# Reading the interface between a nanobody and a DUF86 protein

The nanobody in this study covers a mostly helical surface of a DUF86 domain-containing protein from Bacillales. Lysines and arginines sit there among hydrophobic side chains, and both ends of the target chain lie at the edges of the site.

Target sequence: MARHTAKGKRFEGLIERADKALDNGYCIEASTIYYAILEERLISVLTKFGCTIDRWQKMHYCINKLKTLTATNSLARAAFDTSLLDTMDAWRDRRNEVIHDFAKMDIPYNDIEEWAKEGKSLLRQFNAAAMRLKKRIS

Starting nanobody: QVQLQESGGGLVQPGGSLRLSCAASGFSISGKWLRWYRQAPGEEREFVAFISGKGDITNYADSVKGRFTISRDNGKNTLYLQMNSLKPEDTAVYFCVADIGLWDDSWGQGTQVTVSS

Predicted starting complex, target first:
């Protein structure tokens, strides 16, 4: 069995778990799962273009690597809007703020929920971008 | 069990030619995005070429344009890379790659190409 089948199927299961967590108000758990999946999906896309991503390289590095790729590769540019990638990076950046402020009780719960919902939306948008790439190369 | 196996690597003089093959088993390459990558010692893995599922779109790294040709034979379930006018800087392990899922690829184990200067 190819490991590709396990990764795609594992993502589906994790997304279902994250969506249930979000529905039940466990916004930090949901967001943590969405973040992890987004990072792995970024790595998967970069690998398709021949990039090697070390396990120390974080989501910020991956987003910037993909942005650089869109500047020099027409297939990447056609599939991945710079505005989406910038929004993902801004969402990633807020993670540290949200985690710190949550631990100090300095952030309203609605802001945590809103951030979690943004993560779900970005995951869906990145999936759609990957689908655009797949359509162009079929 | 999805597998890709490269062959055709070896030692060649500068200016020579080699034809790499990548035989797929456990799945059909028909309709799948297929790619070649290479990695020299101590360097990041480098894109070489791709061919679309239909075979109507090809793309090459600038360093190999005009010298390398990617092709596919769906009937033999095989991907090819014809390498002409080989240079010492083409020395690397060459990998074939198939897009087998939105988030997944299948990679071969690689074949060594050495262009002696």
């Amino acid at each position: 069995m190819a490991r590709h089948t396990a990764k795609g199927k594992r993502f589906e299961g994790l997304i279902e778990r994250a969506d249930k967590a979000l529905d039940n108000g466990y916004c930090i758990e949901a967001s943590t799962i969405y973040y992890a999946i987004l990072e792995e999906r970024l790595i998967s896309v970069l690998t398709k273009f021949g990039c090697t991503i070390d396990r120390w390289q974080k989501m910020h590095y991956c987003i910037n690597k993909l942005k650089t790729l869109t500047a020099t590769n027409s297939l990447a540019r056609a599939a991945f809007d710079t505005s989406l990638l910038d929004t993902m990076d801004a969402w990633r950046d807020r993670r540290n703020e949200v985690i710190h402020d949550f631990a100090k009780m300095d952030i309203p719960y609605n802001d945590i929920e809103e951030w979690a919902k943004e993560g779900k939306s970005l995951l869906r948008q990145f999936n759609a971008a990957a689908m655009r790439l797949k359509k162009r190369i079929s | 069990q999805v597998q890709l196996q490269e062959s055709g690597g070896g030692l060649v003089q500068p200016g020579g030619s080699l034809r790499l093959s990548c035989a797929a088993s456990g799945f059909s390459i028909s309709g799948k995005w297929l790619r070649w990558y290479r990695q020299a010692p101590g360097e990041e893995r480098e894109f070489v070429a791709f061919i679309s599922g239909k075979g109507d779109i090809t793309n090459y790294a600038d360093s190999v344009k005009g010298r390398f040709t990617i092709s596919r034979d769906n009937g033999k379930n095989t991907l090819y890379l014809q390498m002409n006018s080989l240079k010492p800087e083409d020395t690397a392990v060459y990998f074939c790659v198939a897009d087998i899922g939105l988030w997944d690829d299948s990679w071969g184990q690689g074949t060594q190409v050495t262009v002696s200067s």

Residues are numbered sequentially along each chain, so the nanobody does not follow a standard antibody scheme. All structures and outcomes here come from computation, with no experiment behind them. Each design is made from the template, the best sequence up to that point, and is compared with it.

## Design 1

The mutations are G53→F + I57→Y + D105→Q. In the nanobody's CDR2, G53 shares a backbone hydrogen bond with target I137, and I57 grazes target R136. In CDR3, D105 forms a salt bridge with target K48.

Computed binding goes down sharply, and the nanobody cannot be placed reliably. Crowding by the new rings or loss of the charge pair could be responsible, but the mutations cannot be separated.

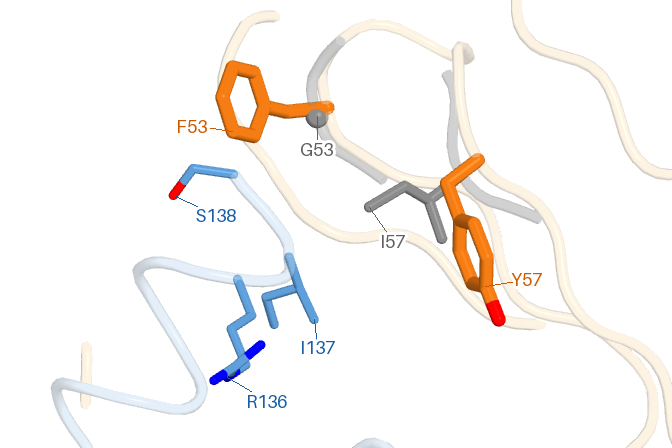
I57→Y and G53→F, laid onto the template's pose near target R136, I137 and S138, with old side chains gray, new ones orange and target residues blue. These views use one predicted model apiece and draw its polar contacts as dashes; the text follows the consensus of the predictions, so the two can differ.

## Design 2

G101→F adds a ring to a CDR3 glycine whose backbone hydrogen-bonds to target K48. The design ranks far worse and yields no trustworthy complex. Glycine fits tight spaces and allows unusual backbone angles, and this loop may need either property.

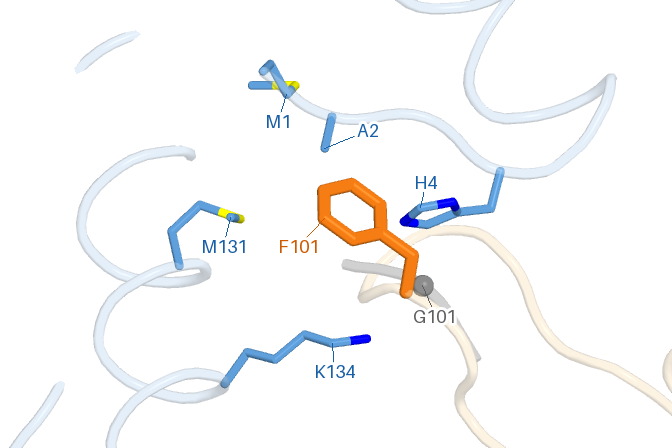
G101→F with target M1, A2, H4, M131 and K134.

## Design 3

R35→N shortens an arginine in CDR1 that lies against target K48 and hydrogen-bonds to its backbone. The modelled interaction gets much weaker, leaving the binding geometry uncertain. Asparagine can also donate hydrogen bonds, but it probably lacks the reach.

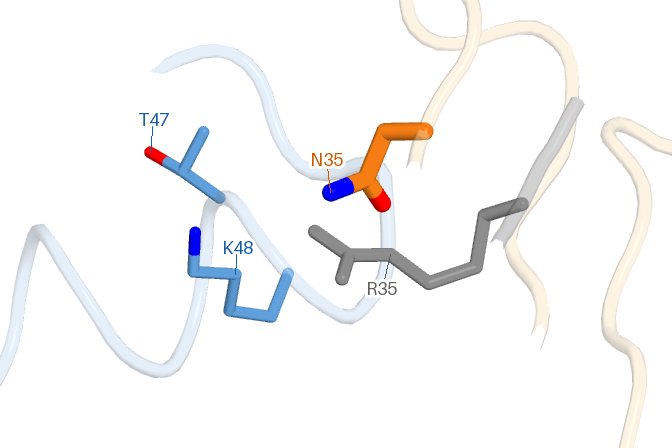
R35→N beside target T47 and K48.

## Design 4

L102→E puts a charge on a CDR3 leucine that rests against target A130, M131 and K134. This is expected to reduce affinity greatly, and no dependable pose emerges. Although a lysine is nearby, the patch is largely nonpolar, so shedding water from a carboxylate here is likely to be costly.

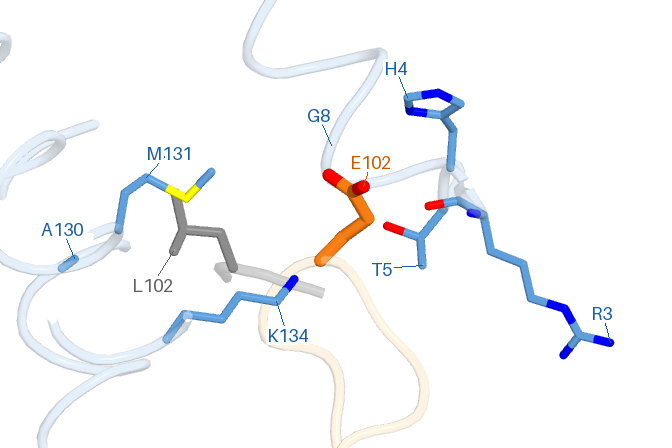
L102→E among target residues including A130, M131 and K134.

## Design 5

D104→Q alters a CDR3 aspartate that contacts target H4 and K7 and hydrogen-bonds to the backbone of G8. Computed binding falls steeply, with no well-defined complex. A short, negative side chain probably suits this basic stretch and its backbone NH groups better than a longer, neutral one.

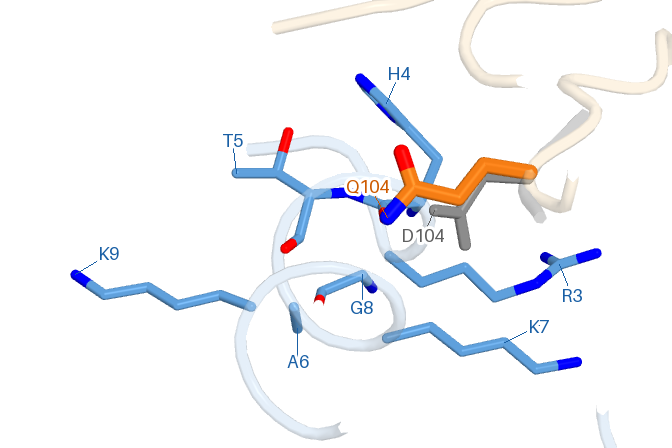
D104→Q, laid onto the template's pose beside target residues R3 through K9.

## Design 6

G53→H changes only the glycine whose backbone bonds to target I137. The design ranks worse.

Histidine leans on I137, but the backbone bond disappears, as do nanobody S52's contact with I137 and R35's bond to target K48. Nanobody D104 gains bonds to target T5 and A6. The added bulk seems to nudge the nanobody out of its earlier fit.

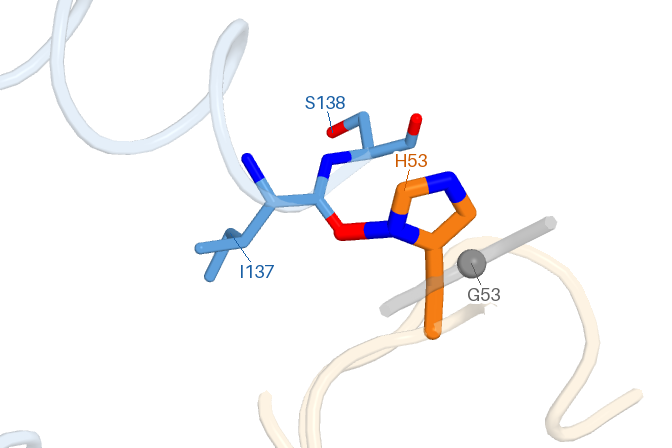
G53→H next to target I137 and S138.

## Design 7

G53→H + D104→S pairs that histidine with a change to the aspartate bonded to target G8. The modelled interaction is far weaker than the template's, and its geometry is unresolved. Histidine alone does less damage, which suggests that serine, like glutamine, is a poor substitute for D104.

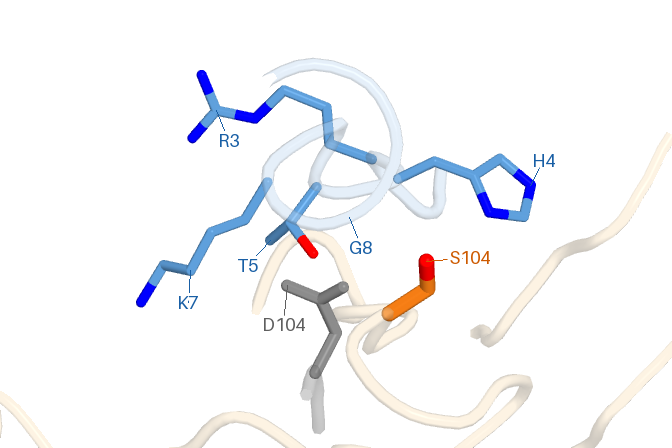
D104→S with target R3, H4, T5, K7 and G8.

## Design 8

Next comes G31→T + K32→S + T58→K. In CDR1, G31 only brushes target S138, while neither K32 nor CDR2's T58 makes a lasting contact. Computed binding goes up, and this design becomes the template.

The backbone of T31 now hydrogen-bonds to target K134, S32 lightly contacts the same lysine, and K58 stays clear of the target. Nanobody K54 gains a backbone bond with target S138, and D99 switches its salt bridge from target K48 to K134. Removing K32's positive charge may ease the approach to K134, though no single mutation can be credited.

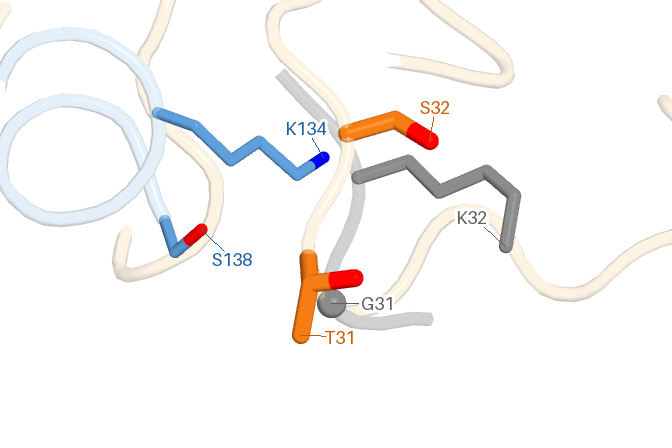
G31→T and K32→S near target K134 and S138.

## Design 9

W33→F shrinks the CDR1 aromatic that sits against target K48, F49, L133 and I137. The result ranks far worse.

Phenylalanine keeps those neighbors and also reaches target L75, so the ring's own contacts do not explain the drop. Elsewhere, the backbone bond between nanobody K54 and target S138 is lost, which may contribute.

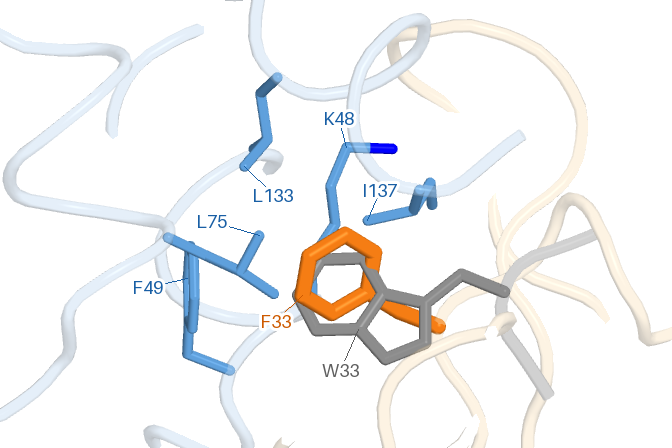
W33→F among target K48, F49, L75, L133 and I137.

## Design 10

This design carries T31→V + S52→M + W103→L. T31 bonds through its backbone to target K134, and S52 contacts I137. W103, in CDR3, fills a pocket lined by target K7, F11, R41, S44, V45, F126, N127 and A130, with a backbone bond to S44.

Predicted affinity drops heavily, and no credible placement is found. Losing the large indole is a plausible cause, but either accompanying mutation could share the blame.

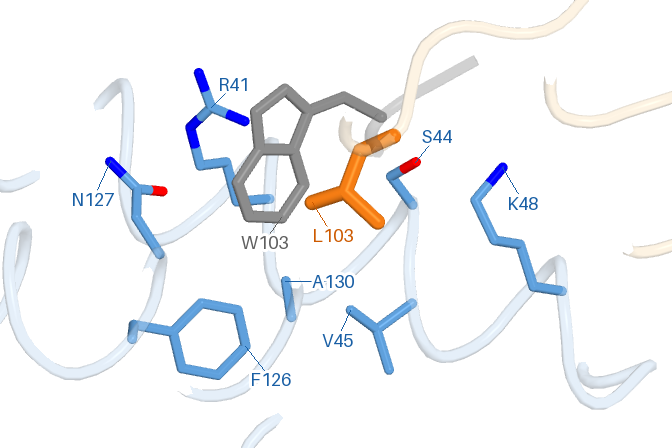
W103→L amid target residues including R41, S44, F126, N127 and A130.

## Design 11

T31→G + K58→T + L102→D restores two starting residues and makes the CDR3 leucine acidic. In the template, T31 bonds to target K134, K58 has no stable partner, and L102 covers A130, M131 and K134. The modelled interaction gets much weaker.

The pose shifts, and G31 merely skims target I137 and S138. D102 hydrogen-bonds to target T5, while nanobody W103 loses target F11, F126 and N127. The reversions complicate the reading, but as with glutamate, an acid seems ill suited to the leucine's patch.

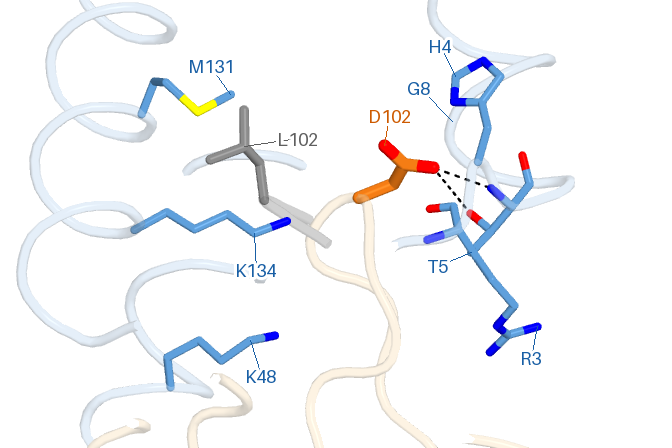
L102→D with target residues including T5, G8, M131 and K134.

## Design 12

D105→E lengthens the nanobody aspartate paired with target K48, keeping its charge. The mutation is expected to reduce affinity.

E105 gives up the salt bridge and bonds through its backbone to target T5. Nanobody D99 pairs with K48 instead, but T31 loses its bond to target K134 and framework Y37 loses target G50. One extra methylene appears enough to rearrange the polar network.

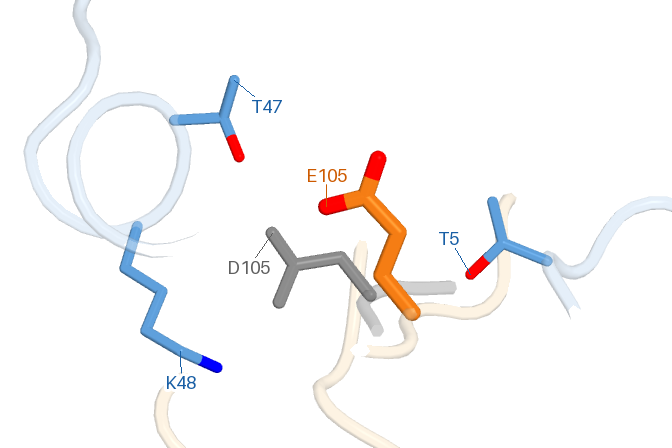
D105→E near target T5, T47 and K48.

## Design 13

W103→V replaces only the tryptophan in the pocket around target F11, R41 and F126. Computed binding goes far down, and the complex can no longer be modelled with confidence. Valine is hydrophobic but presumably much too small for this space, consistent with the design carrying leucine here.

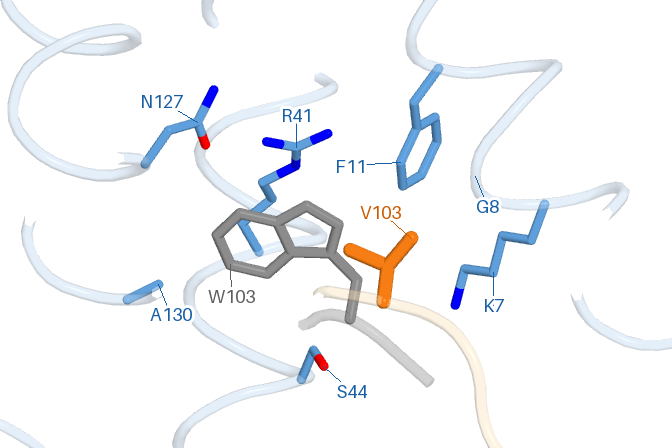
W103→V with target residues including F11, R41, S44, N127 and A130.

## Design 14

T31→S + S52→A trims the nanobody residue bonded to target K134 and the one contacting I137. The modelled interaction gets stronger, so both mutations enter the template.

S31 keeps the backbone bond and adds contact with target S138, while A52 makes only light contact with L75 and I137. Nanobody W33 gains a bond to the backbone of target K48 and reaches L75, and nanobody F50 trades target L75 for F49. The smaller side chains may let these aromatics settle, though their separate effects are unknown.

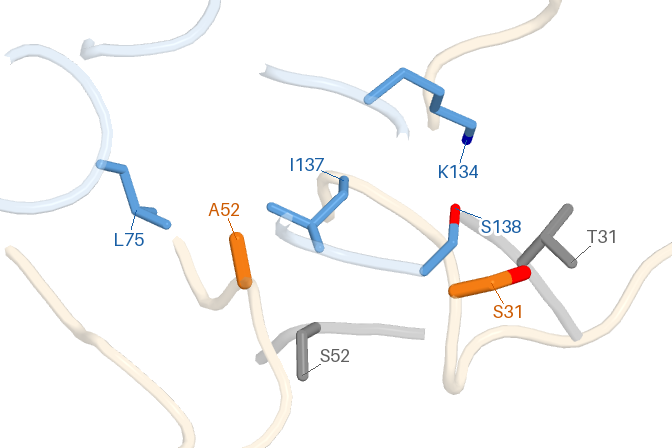
T31→S and S52→A near target L75, K134, I137 and S138.

## Design 15

W33→F returns on the new template, where the tryptophan bonds to the backbone of target K48 and contacts K48, F49, L75, L133 and I137. This time it is expected to enhance affinity, and it is carried forward.

F33 loses the hydrogen bond and L75 but keeps the other contacts. Nanobody R35 now bonds to the backbones of target T47 and K48, and F50 also meets K48. The only sequence differences from design 9 are S31 and A52, so the smaller ring apparently pays off only with one or both of them present.

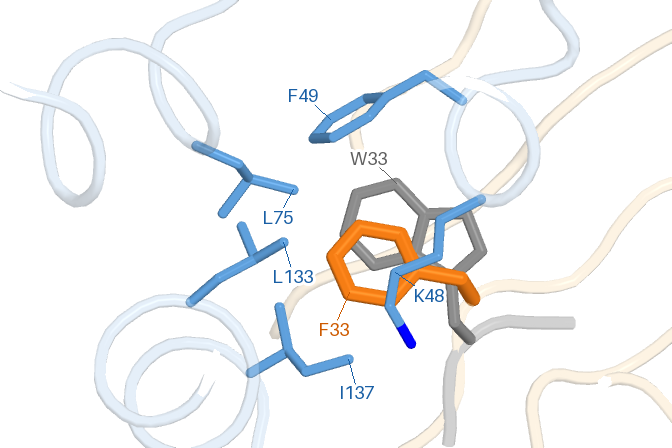
W33→F on the later template, with target K48, F49, L75, L133 and I137.

## Design 16

The mutations are F50→L + D105→L + S106→D. In CDR2, F50 lies against target K48 and F49. In CDR3, D105 now just grazes target T47, and S106 has no persistent contact.

The design ranks far worse, without a reliable pose. Lost aromatic packing or a reshaped CDR3 could account for this, but no mutation is isolated.

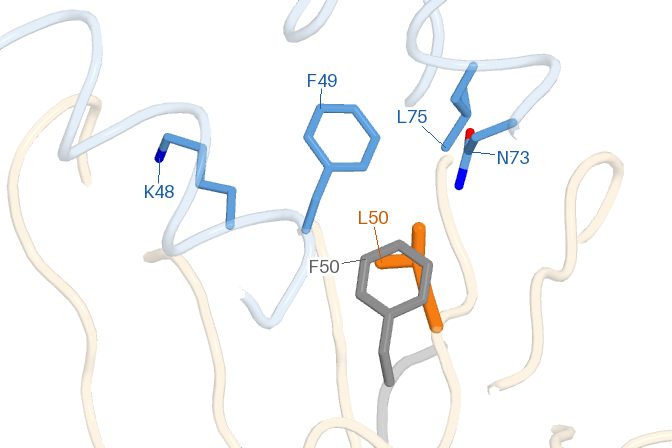
F50→L near target K48, F49, N73 and L75.

## What the target asks of a binder

The best overall is design 15, carrying G31→S + K32→S + W33→F + S52→A + T58→K. It ranks far better than the start, and its interface is predicted with confidence.

Final nanobody: QVQLQESGGGLVQPGGSLRLSCAASGFSISSSFLRWYRQAPGEEREFVAFIAGKGDIKNYADSVKGRFTISRDNGKNTLYLQMNSLKPEDTAVYFCVADIGLWDDSWGQGTQVTVSS

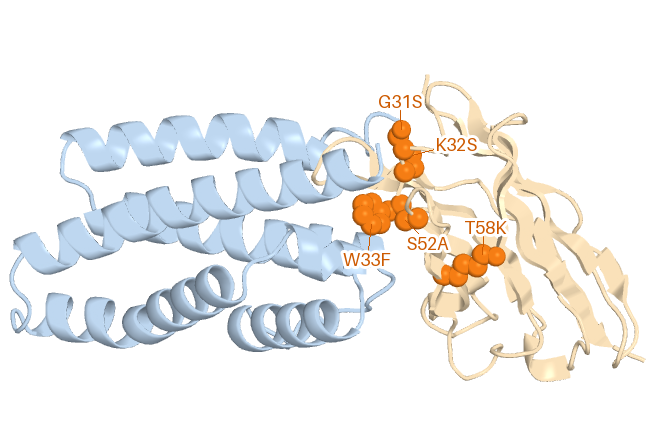
The final complex, with the target pale blue, the nanobody pale orange and side chains that differ from the start shown as orange spheres.

The predictions favor keeping the nanobody's CDR3 intact. That means a large aromatic, W103, in the pocket around target F11 and F126, and a nonpolar L102 against A130 and M131. It also means flexible G101 beside target K48, short acidic D104 at K7 and G8, and D99 pairing with K48 and K134. Aspartate is preferred to glutamate at nanobody position 105.

In the other loops, the models favor long R35 reaching the backbone of target T47 and K48, with aromatics at nanobody positions 33 and 50 against target K48 and F49. Small residues at 31, 32, 52 and 53 suit the target's C-terminal end, and phenylalanine beats tryptophan at 33 only in the background with S31 and A52.

The changes to avoid, by these predictions, are bulk at nanobody glycines 53 and 101, an acid at 102, a neutral replacement at 104, and shorter side chains at 35 or 103.